Engineer: The target is RatA, the ribosome-associated toxin of the RatAB toxin-antitoxin module from Gammaproteobacteria.

Target sequence: MTHRVERSALVNYSPAQMFELVNDIEAYPEYMSDCVGAEVLRRGDDWLEARLELQKAGISQSFVTHNVLKTPESMTMSLVDGPFSRLEGKWTFEPVGEGCRVRLELEFDMQNRLLSLAVGKFFESAASQQVDALCSRARQIYGV

Starting minibinder: SPPLKFYDPDSPIDRELLRRAREAAARALELARADDPAQDDEVIDLMNTIFFLVAGLFARHGGVGDDQDVMRILGVTEEEYDLMVERMRKVAQ

Folding the sequences together gives this model.
């Protein structure tokens, strides 16, 4: 069964500023909840592959995403390798006045019933935390 | 019982993951039986904990288990599993 979660926030920074912040993947351990490692493995003009390491409940997990960049409008992330679960993510940065609406959408599949529900709630919390952390980081980096 | 498919009994890490998963499942089952909306936040916290611990065992052993695998990891019967799923569905919607 396919599940979707979404979170958004309005910020007083341009789409390009917010895109640049999200695309600075190797800085994620400095401010993203549960991220303890981040490394860009390869990159091209409009794509990259990154390894992220998350830690929760004393357990670290590493995964690799393939990101497609439509600068400064959006970034999509897909799992390159993993167990049979599918995980897709998308950041969008829609202009609103001189700022933007930052949106994170996550979509995933899970085979068993209990973990399917738990994954859904886990990613709702994670998406909210990631959007909040991004907004706080923007204030830190770009100022007032 | 047959050996667990996503578990190495000689691994201290796997033993700790299993112990914590079963502890969380036991508490989650208590909350499912109580079926009290005032406890929804704790149910959500336990859902996250169970997910990360069980997914951790799956990742360490290169796979994703089905309902039977999850029930065996958590040490719950099919009836208990159904009760937990129903309670969690309420907070997921």
């Amino acid at each position: 069964m396919t599940h979707r979660v979404e979170r958004s926030a309005l910020v007083n920074y341009s789409p390009a500023q917010m895109f640049e912040l999200v695309n600075d993947i190797e800085a994620y351990p400095e401010y993203m909840s549960d991220c303890v490692g981040a490394e860009v493995l390869r990159r091209g003009d409009d794509w990259l592959e990154a390894r992220l390491e998350l830690q929760k409940a004393g357990i670290s997990q590493s995964f690799v995403t393939h990101n497609v960049l439509k600068t400064p409008e959006s970034m999509t992330m897909s799992l390159v390798d993993g167990p049979f679960s599918r995980l897709e993510g998308k950041w969008t940065f829609e202009p609103v006045g001189e700022g933007c609406r930052v949106r994170l959408e996550l979509e995933f599949d899970m085979q068993n019933r209990l973990l399917s529900l738990a994954v859904g709630k886990f990613f709702e919390s994670a998406a909210s935390q990631q959007v909040d952390a991004l907004c706080s980081r923007a204030r830190q980096i770009y100022g007032v | 019982s047959p050996p667990l498919k996503f578990y190495d009994p000689d691994s201290p890490i796997d033993r700790e993951l299993l112990r914590r998963a079963r502890e969380a499942a036991a508490r989650a089952l208590e909350l499912a039986r109580a079926d009290d909306p005032a406890q929804d936040d704790e149910v959500i916290d336990l859902m996250n904990t169970i997910f990360f611990l069980v997914a951790g065992l799956f990742a360490r052993h290169g796979g994703v288990g089905d309902d039977q695998d999850v029930m065996r990891i958590l040490g719950v019967t099919e009836e208990e599993y159904d009760l937990m799923v129903e309670r969690m569905r309420k907070v997921a919607q």

All structures and binding outcomes here are computed predictions, not measurements.

Binder F52, in helix 2, packs against target K56, I59 and F122. Is binding impaired by F52Y?

Analyst: No, it's predicted to be preserved. Tyrosine keeps those partners and adds hydrogen bonds to target Q61 and the K56 and I59 backbones. These may only repay the cost of taking polar groups out of water. F52 stays.

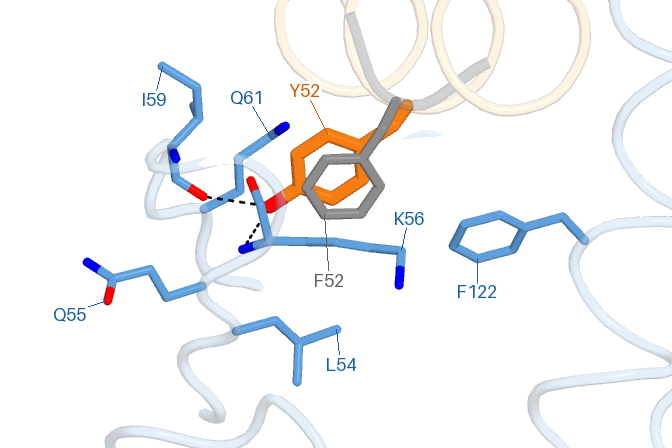
F52Y near target K56, I59, Q61 and F122, with the old side chain gray, the new one orange and target residues blue. Dashes in these pictures mark polar contacts in a single prediction; the text goes by what most predictions agree on, which may be fewer bonds.

Engineer: Binder loop residue V64 rests on target P83 and F84. Is the V64G variant a poorer binder than the running best?

Analyst: No, an equivalent one in the model. A backbone hydrogen bond with target P83 replaces the packing and perhaps compensates for it. V64 stays.

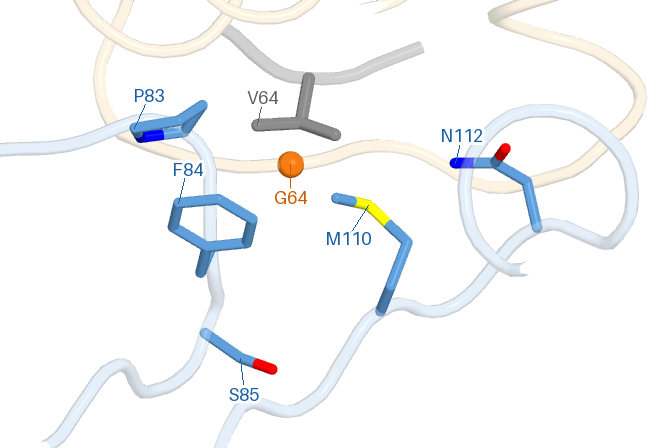
V64G beside target P83 and F84.

Engineer: Binder V85, in helix 4, contacts target R113 and L114. Suppose V85I were present. Would this become a poorer binder?

Analyst: Yes, it's predicted to be poorer, so valine stays. Isoleucine also reaches target L117, but binder M84 loses target L114. The extra bulk may disturb a close fit.

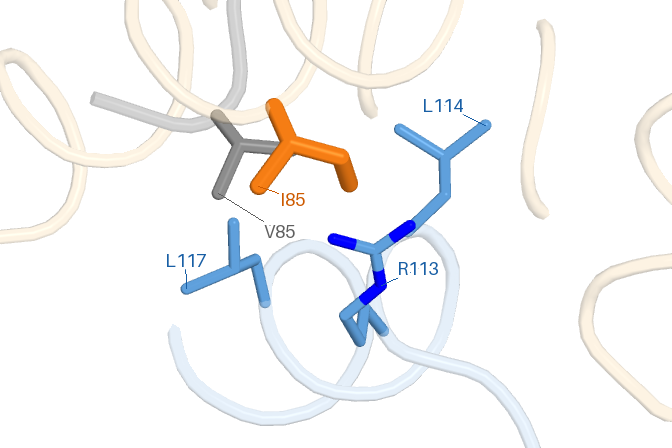
V85I with target R113, L114 and L117.

Engineer: Binder G56, in helix 2, only grazes target Q61. Does G56I improve binding?

Analyst: No; predicted binding is neither better nor worse. Isoleucine meets target I59 and Q61, and binder A59 reaches Q61 too, but binder L53 loses target I59. It may be an even trade, and G56 remains.

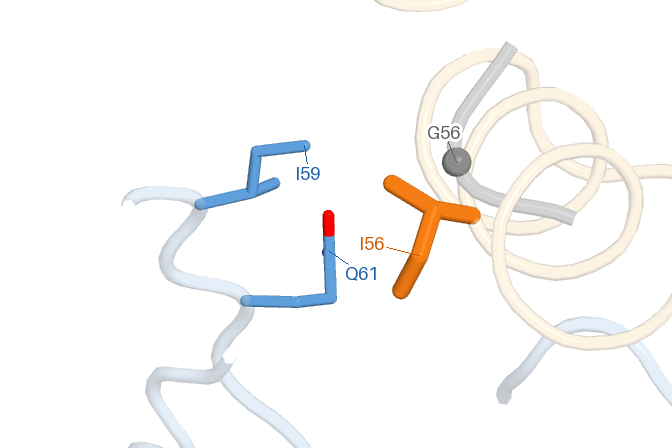
G56I with target I59 and Q61.

Engineer: Back to binder V64, against target P83 and F84. Good or bad for binding: V64D?

Analyst: Neither, as modelled. Aspartate contacts target F84, S85 and Q111 and hydrogen-bonds to S85, so this loop seems to accept a polar partner. The starting design remains the running best.

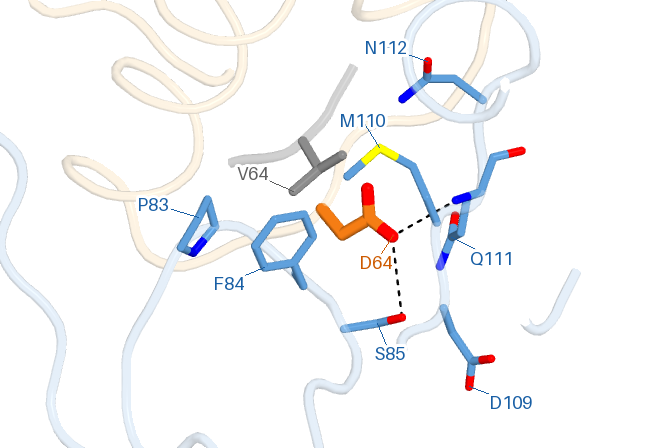
V64D near target P83, F84, S85 and Q111.

Engineer: Binder N48, in helix 2, touches target F122. Is binding impaired by N48F?

Analyst: Not at all; it's predicted to be enhanced. Phenylalanine lies against target K56, K121 and F122, although binder L17 loses target I59. A ring probably suits the aromatic neighbor and the lysines' hydrocarbon stems better than a small polar amide does. N48F is carried forward.

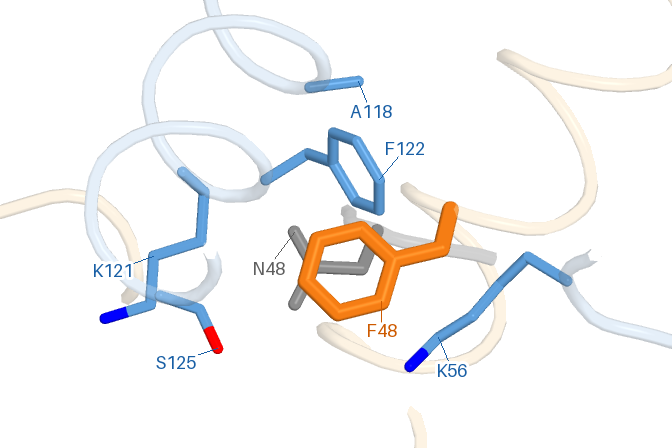
N48F among target K56, K121 and F122.

Engineer: The backbone of binder loop residue G65 hydrogen-bonds to target N112. Is the G65Q variant a poorer binder than the running best?

Analyst: No, it's computed to be equivalent. Binder V64 loses target F84, but the hydrogen bond survives, presumably because it needs no particular side chain. G65 stays.

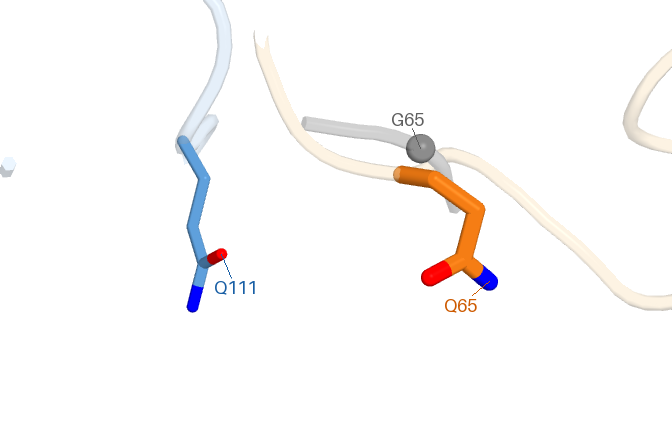
G65Q near target Q111.

Engineer: Binder M84, in helix 4, leans on target L114. With M84V, would this become a poorer binder?

Analyst: No, it's expected to be about as good as before. The shorter valine hardly reaches L114, which suggests this contact is dispensable and that its loss alone doesn't explain V85I. M84 remains.

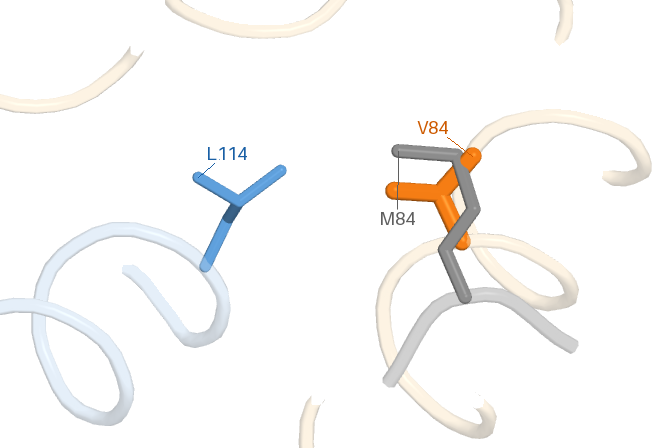
M84V beside target L114.

Engineer: Binder loop residue V76 has no lasting contact with the target. Does V76I represent an improvement?

Analyst: No; modelled binding is neither better nor worse. Binder Y81 gains a hydrogen bond to the target R113 backbone, but isoleucine itself stays off the interface, which may be why little changes. V76 is kept.

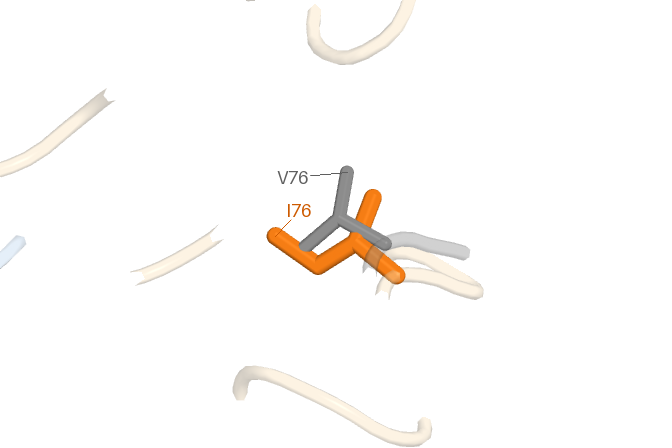
V76I, with no target residue close enough to draw.

Engineer: Binder M88, in helix 4, sits against target L114. Good or bad for binding: M88Y?

Analyst: Neither good nor bad, by prediction. Tyrosine covers target L117 as well as L114, and the contacts don't explain why that brings no gain. M88 stays.

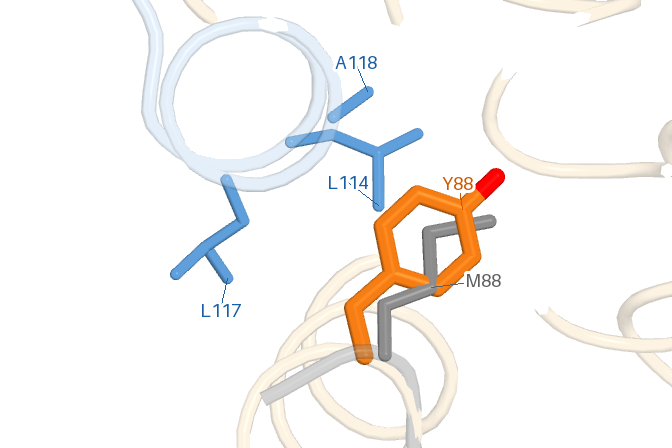
M88Y with target L114, L117 and A118.

Engineer: With N48F in place, binder V64 still touches target P83 and F84. Is binding impaired by V64D in this design?

Analyst: No, it's again predicted to be preserved. Aspartate contacts target F84, S85 and Q111, now hydrogen-bonding to Q111. Binder F51 and F52 gain contacts while binder V70 loses target L115, changes that may cancel. The mutation is not kept.

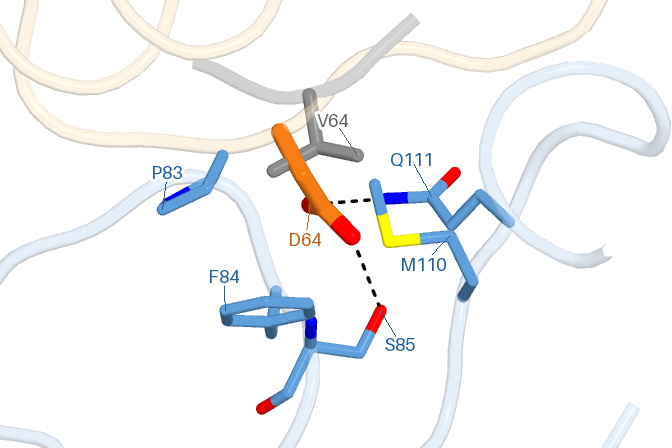
V64D in the N48F design, near target F84, S85 and Q111.

Engineer: Binder F51, in helix 2, contacts target F84, L115, A118 and V119. Is the F51L variant a poorer binder than the running best?

Analyst: No, it's predicted to be a better one. Leucine keeps target A118 and V119, and the backbone of binder F52 gains a hydrogen bond to target Q61. A smaller hydrophobic side chain may let the helix settle more comfortably. F51L joins N48F in the running best.

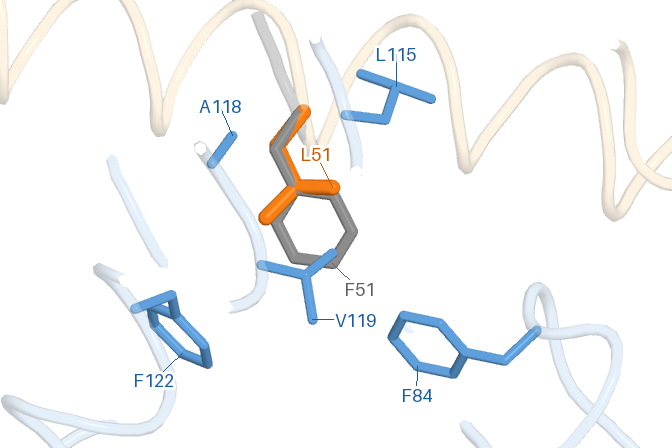
F51L among target F84, L115, A118, V119 and F122.

Engineer: Binder F48 lies against target K56, K121 and F122. Suppose F48W were present. Would binding be poorer?

Analyst: No, about as good as before in the model. Tryptophan adds target A118 and S125, with a hydrogen bond to the A118 backbone. Binder M47 and M88 change partners, so accommodating the larger ring may offset its gains. F48 stays.

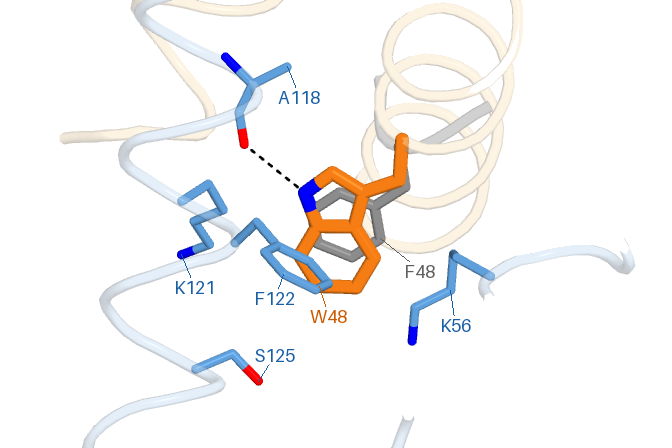
F48W with target K56, A118, K121, F122 and S125.

Engineer: Binder M47, in helix 2, packs against target L117 and A118. Does M47D represent an improvement?

Analyst: No, a predicted regression. Aspartate only brushes target L114 and A118, and other contacts rearrange, with binder R89 losing target L117. The likely costs are lost packing and a charge beside a nonpolar surface. M47 is retained.

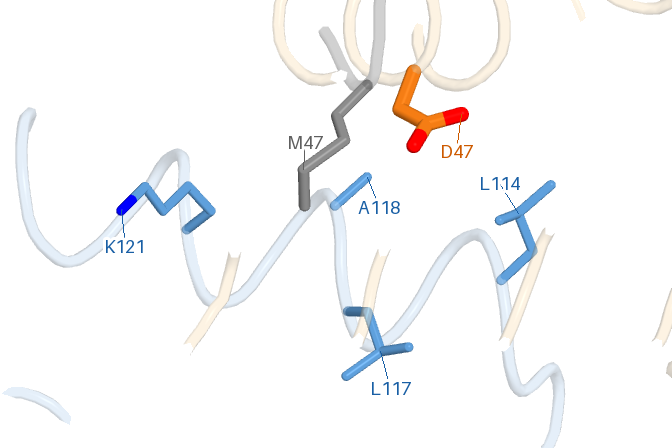
M47D near target L114, L117, A118 and K121.

Engineer: Binder F58, in helix 2, rests on target L115. Good or bad for binding: F58E?

Analyst: Neither, according to the prediction. Glutamate makes only glancing contact with target P83 and L115. The ring may be expendable because binder V54 also covers L115. F58 stays.

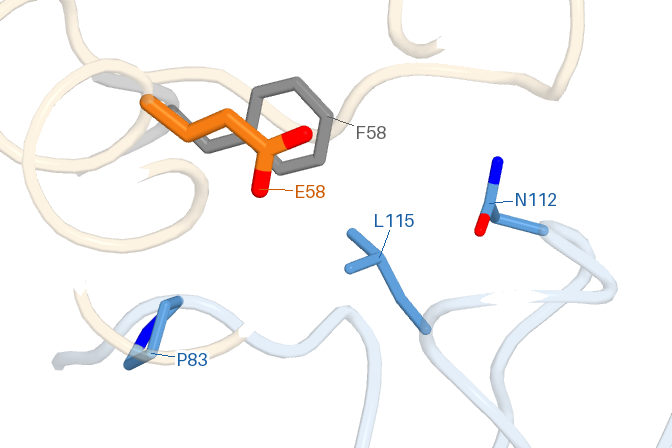
F58E near target P83, N112 and L115.

Engineer: Binder V64 adjoins target F84. Is the V64Y variant a poorer binder than the running best?

Analyst: No, it's modelled as equivalent, and V64 remains. Tyrosine lies along target P83, F84 and S85 and hydrogen-bonds to the G82 and F84 backbones. Since glycine and aspartate fare similarly, this side chain probably matters little.

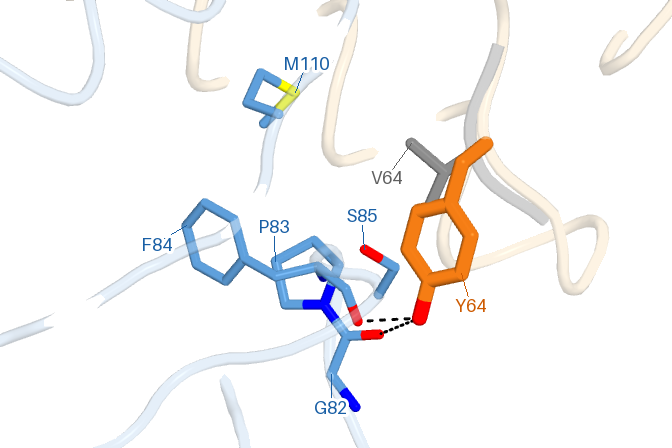
V64Y beside target G82, P83, F84 and S85.

Engineer: Binder L53, in helix 2, contacts target I59. Is L53A a poorer binder than the running best?

Analyst: No, a better binder by prediction, and L53A is kept. Alanine scarcely reaches I59. Less bulk might give that target strand room to settle, but the contacts alone don't explain the gain.

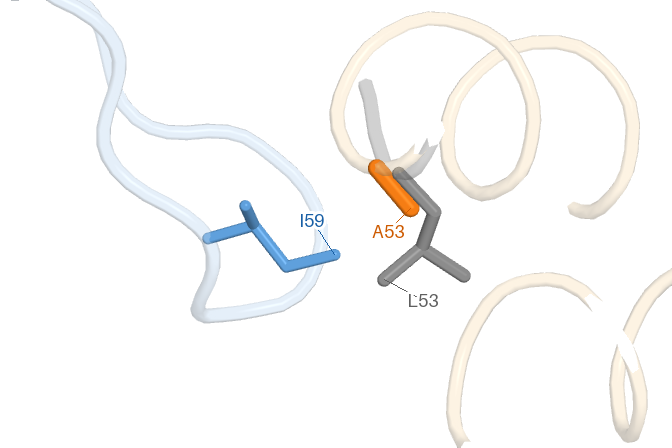
L53A beside target I59.

Engineer: Which design ranks best overall?

Analyst: N48F+F51L+L53A, which is predicted to bind far better than the start and has a confidently modelled interface.

Its sequence: SPPLKFYDPDSPIDRELLRRAREAAARALELARADDPAQDDEVIDLMFTILFAVAGLFARHGGVGDDQDVMRILGVTEEEYDLMVERMRKVAQ

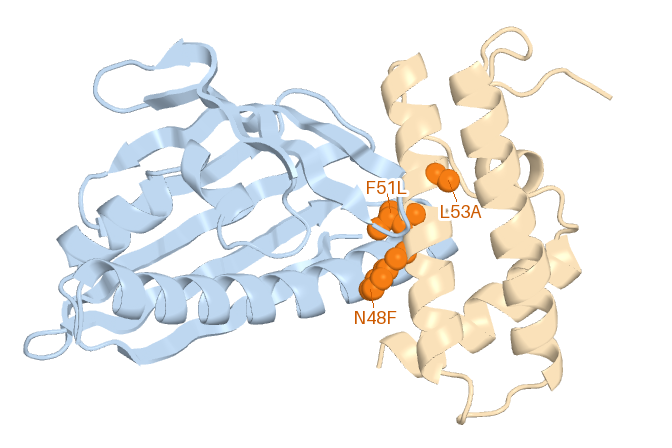
The final complex, with the target pale blue, the binder pale orange and the side chains of N48F+F51L+L53A as orange spheres.

Engineer: What does this target want from a binder?

Analyst: The predictions favor a closely fitted hydrophobic face on binder helix 2. That means methionine at 47 against target L117 and A118, an aromatic ring at 48 against K56, K121 and F122, and leucine at 51 against A118, V119 and F122. Phenylalanine or tyrosine at binder 52 suits the target strands around K56 and I59, and alanine is preferred to leucine at 53.

Binder Y81 and V85 cover target R113 and L114, while binder D67 and D82 form salt bridges with R113, though of these only position 85 is varied here. Binder positions 58, 64, 65, 84 and 88 tolerate the substitutions tried, without gain.

The predictions argue against aspartate at binder 47 and against the bulkier options at 51, 53 and 85. They also give no reason to pursue contacts for their own sake, since added hydrogen bonds and packing often leave predicted binding unchanged.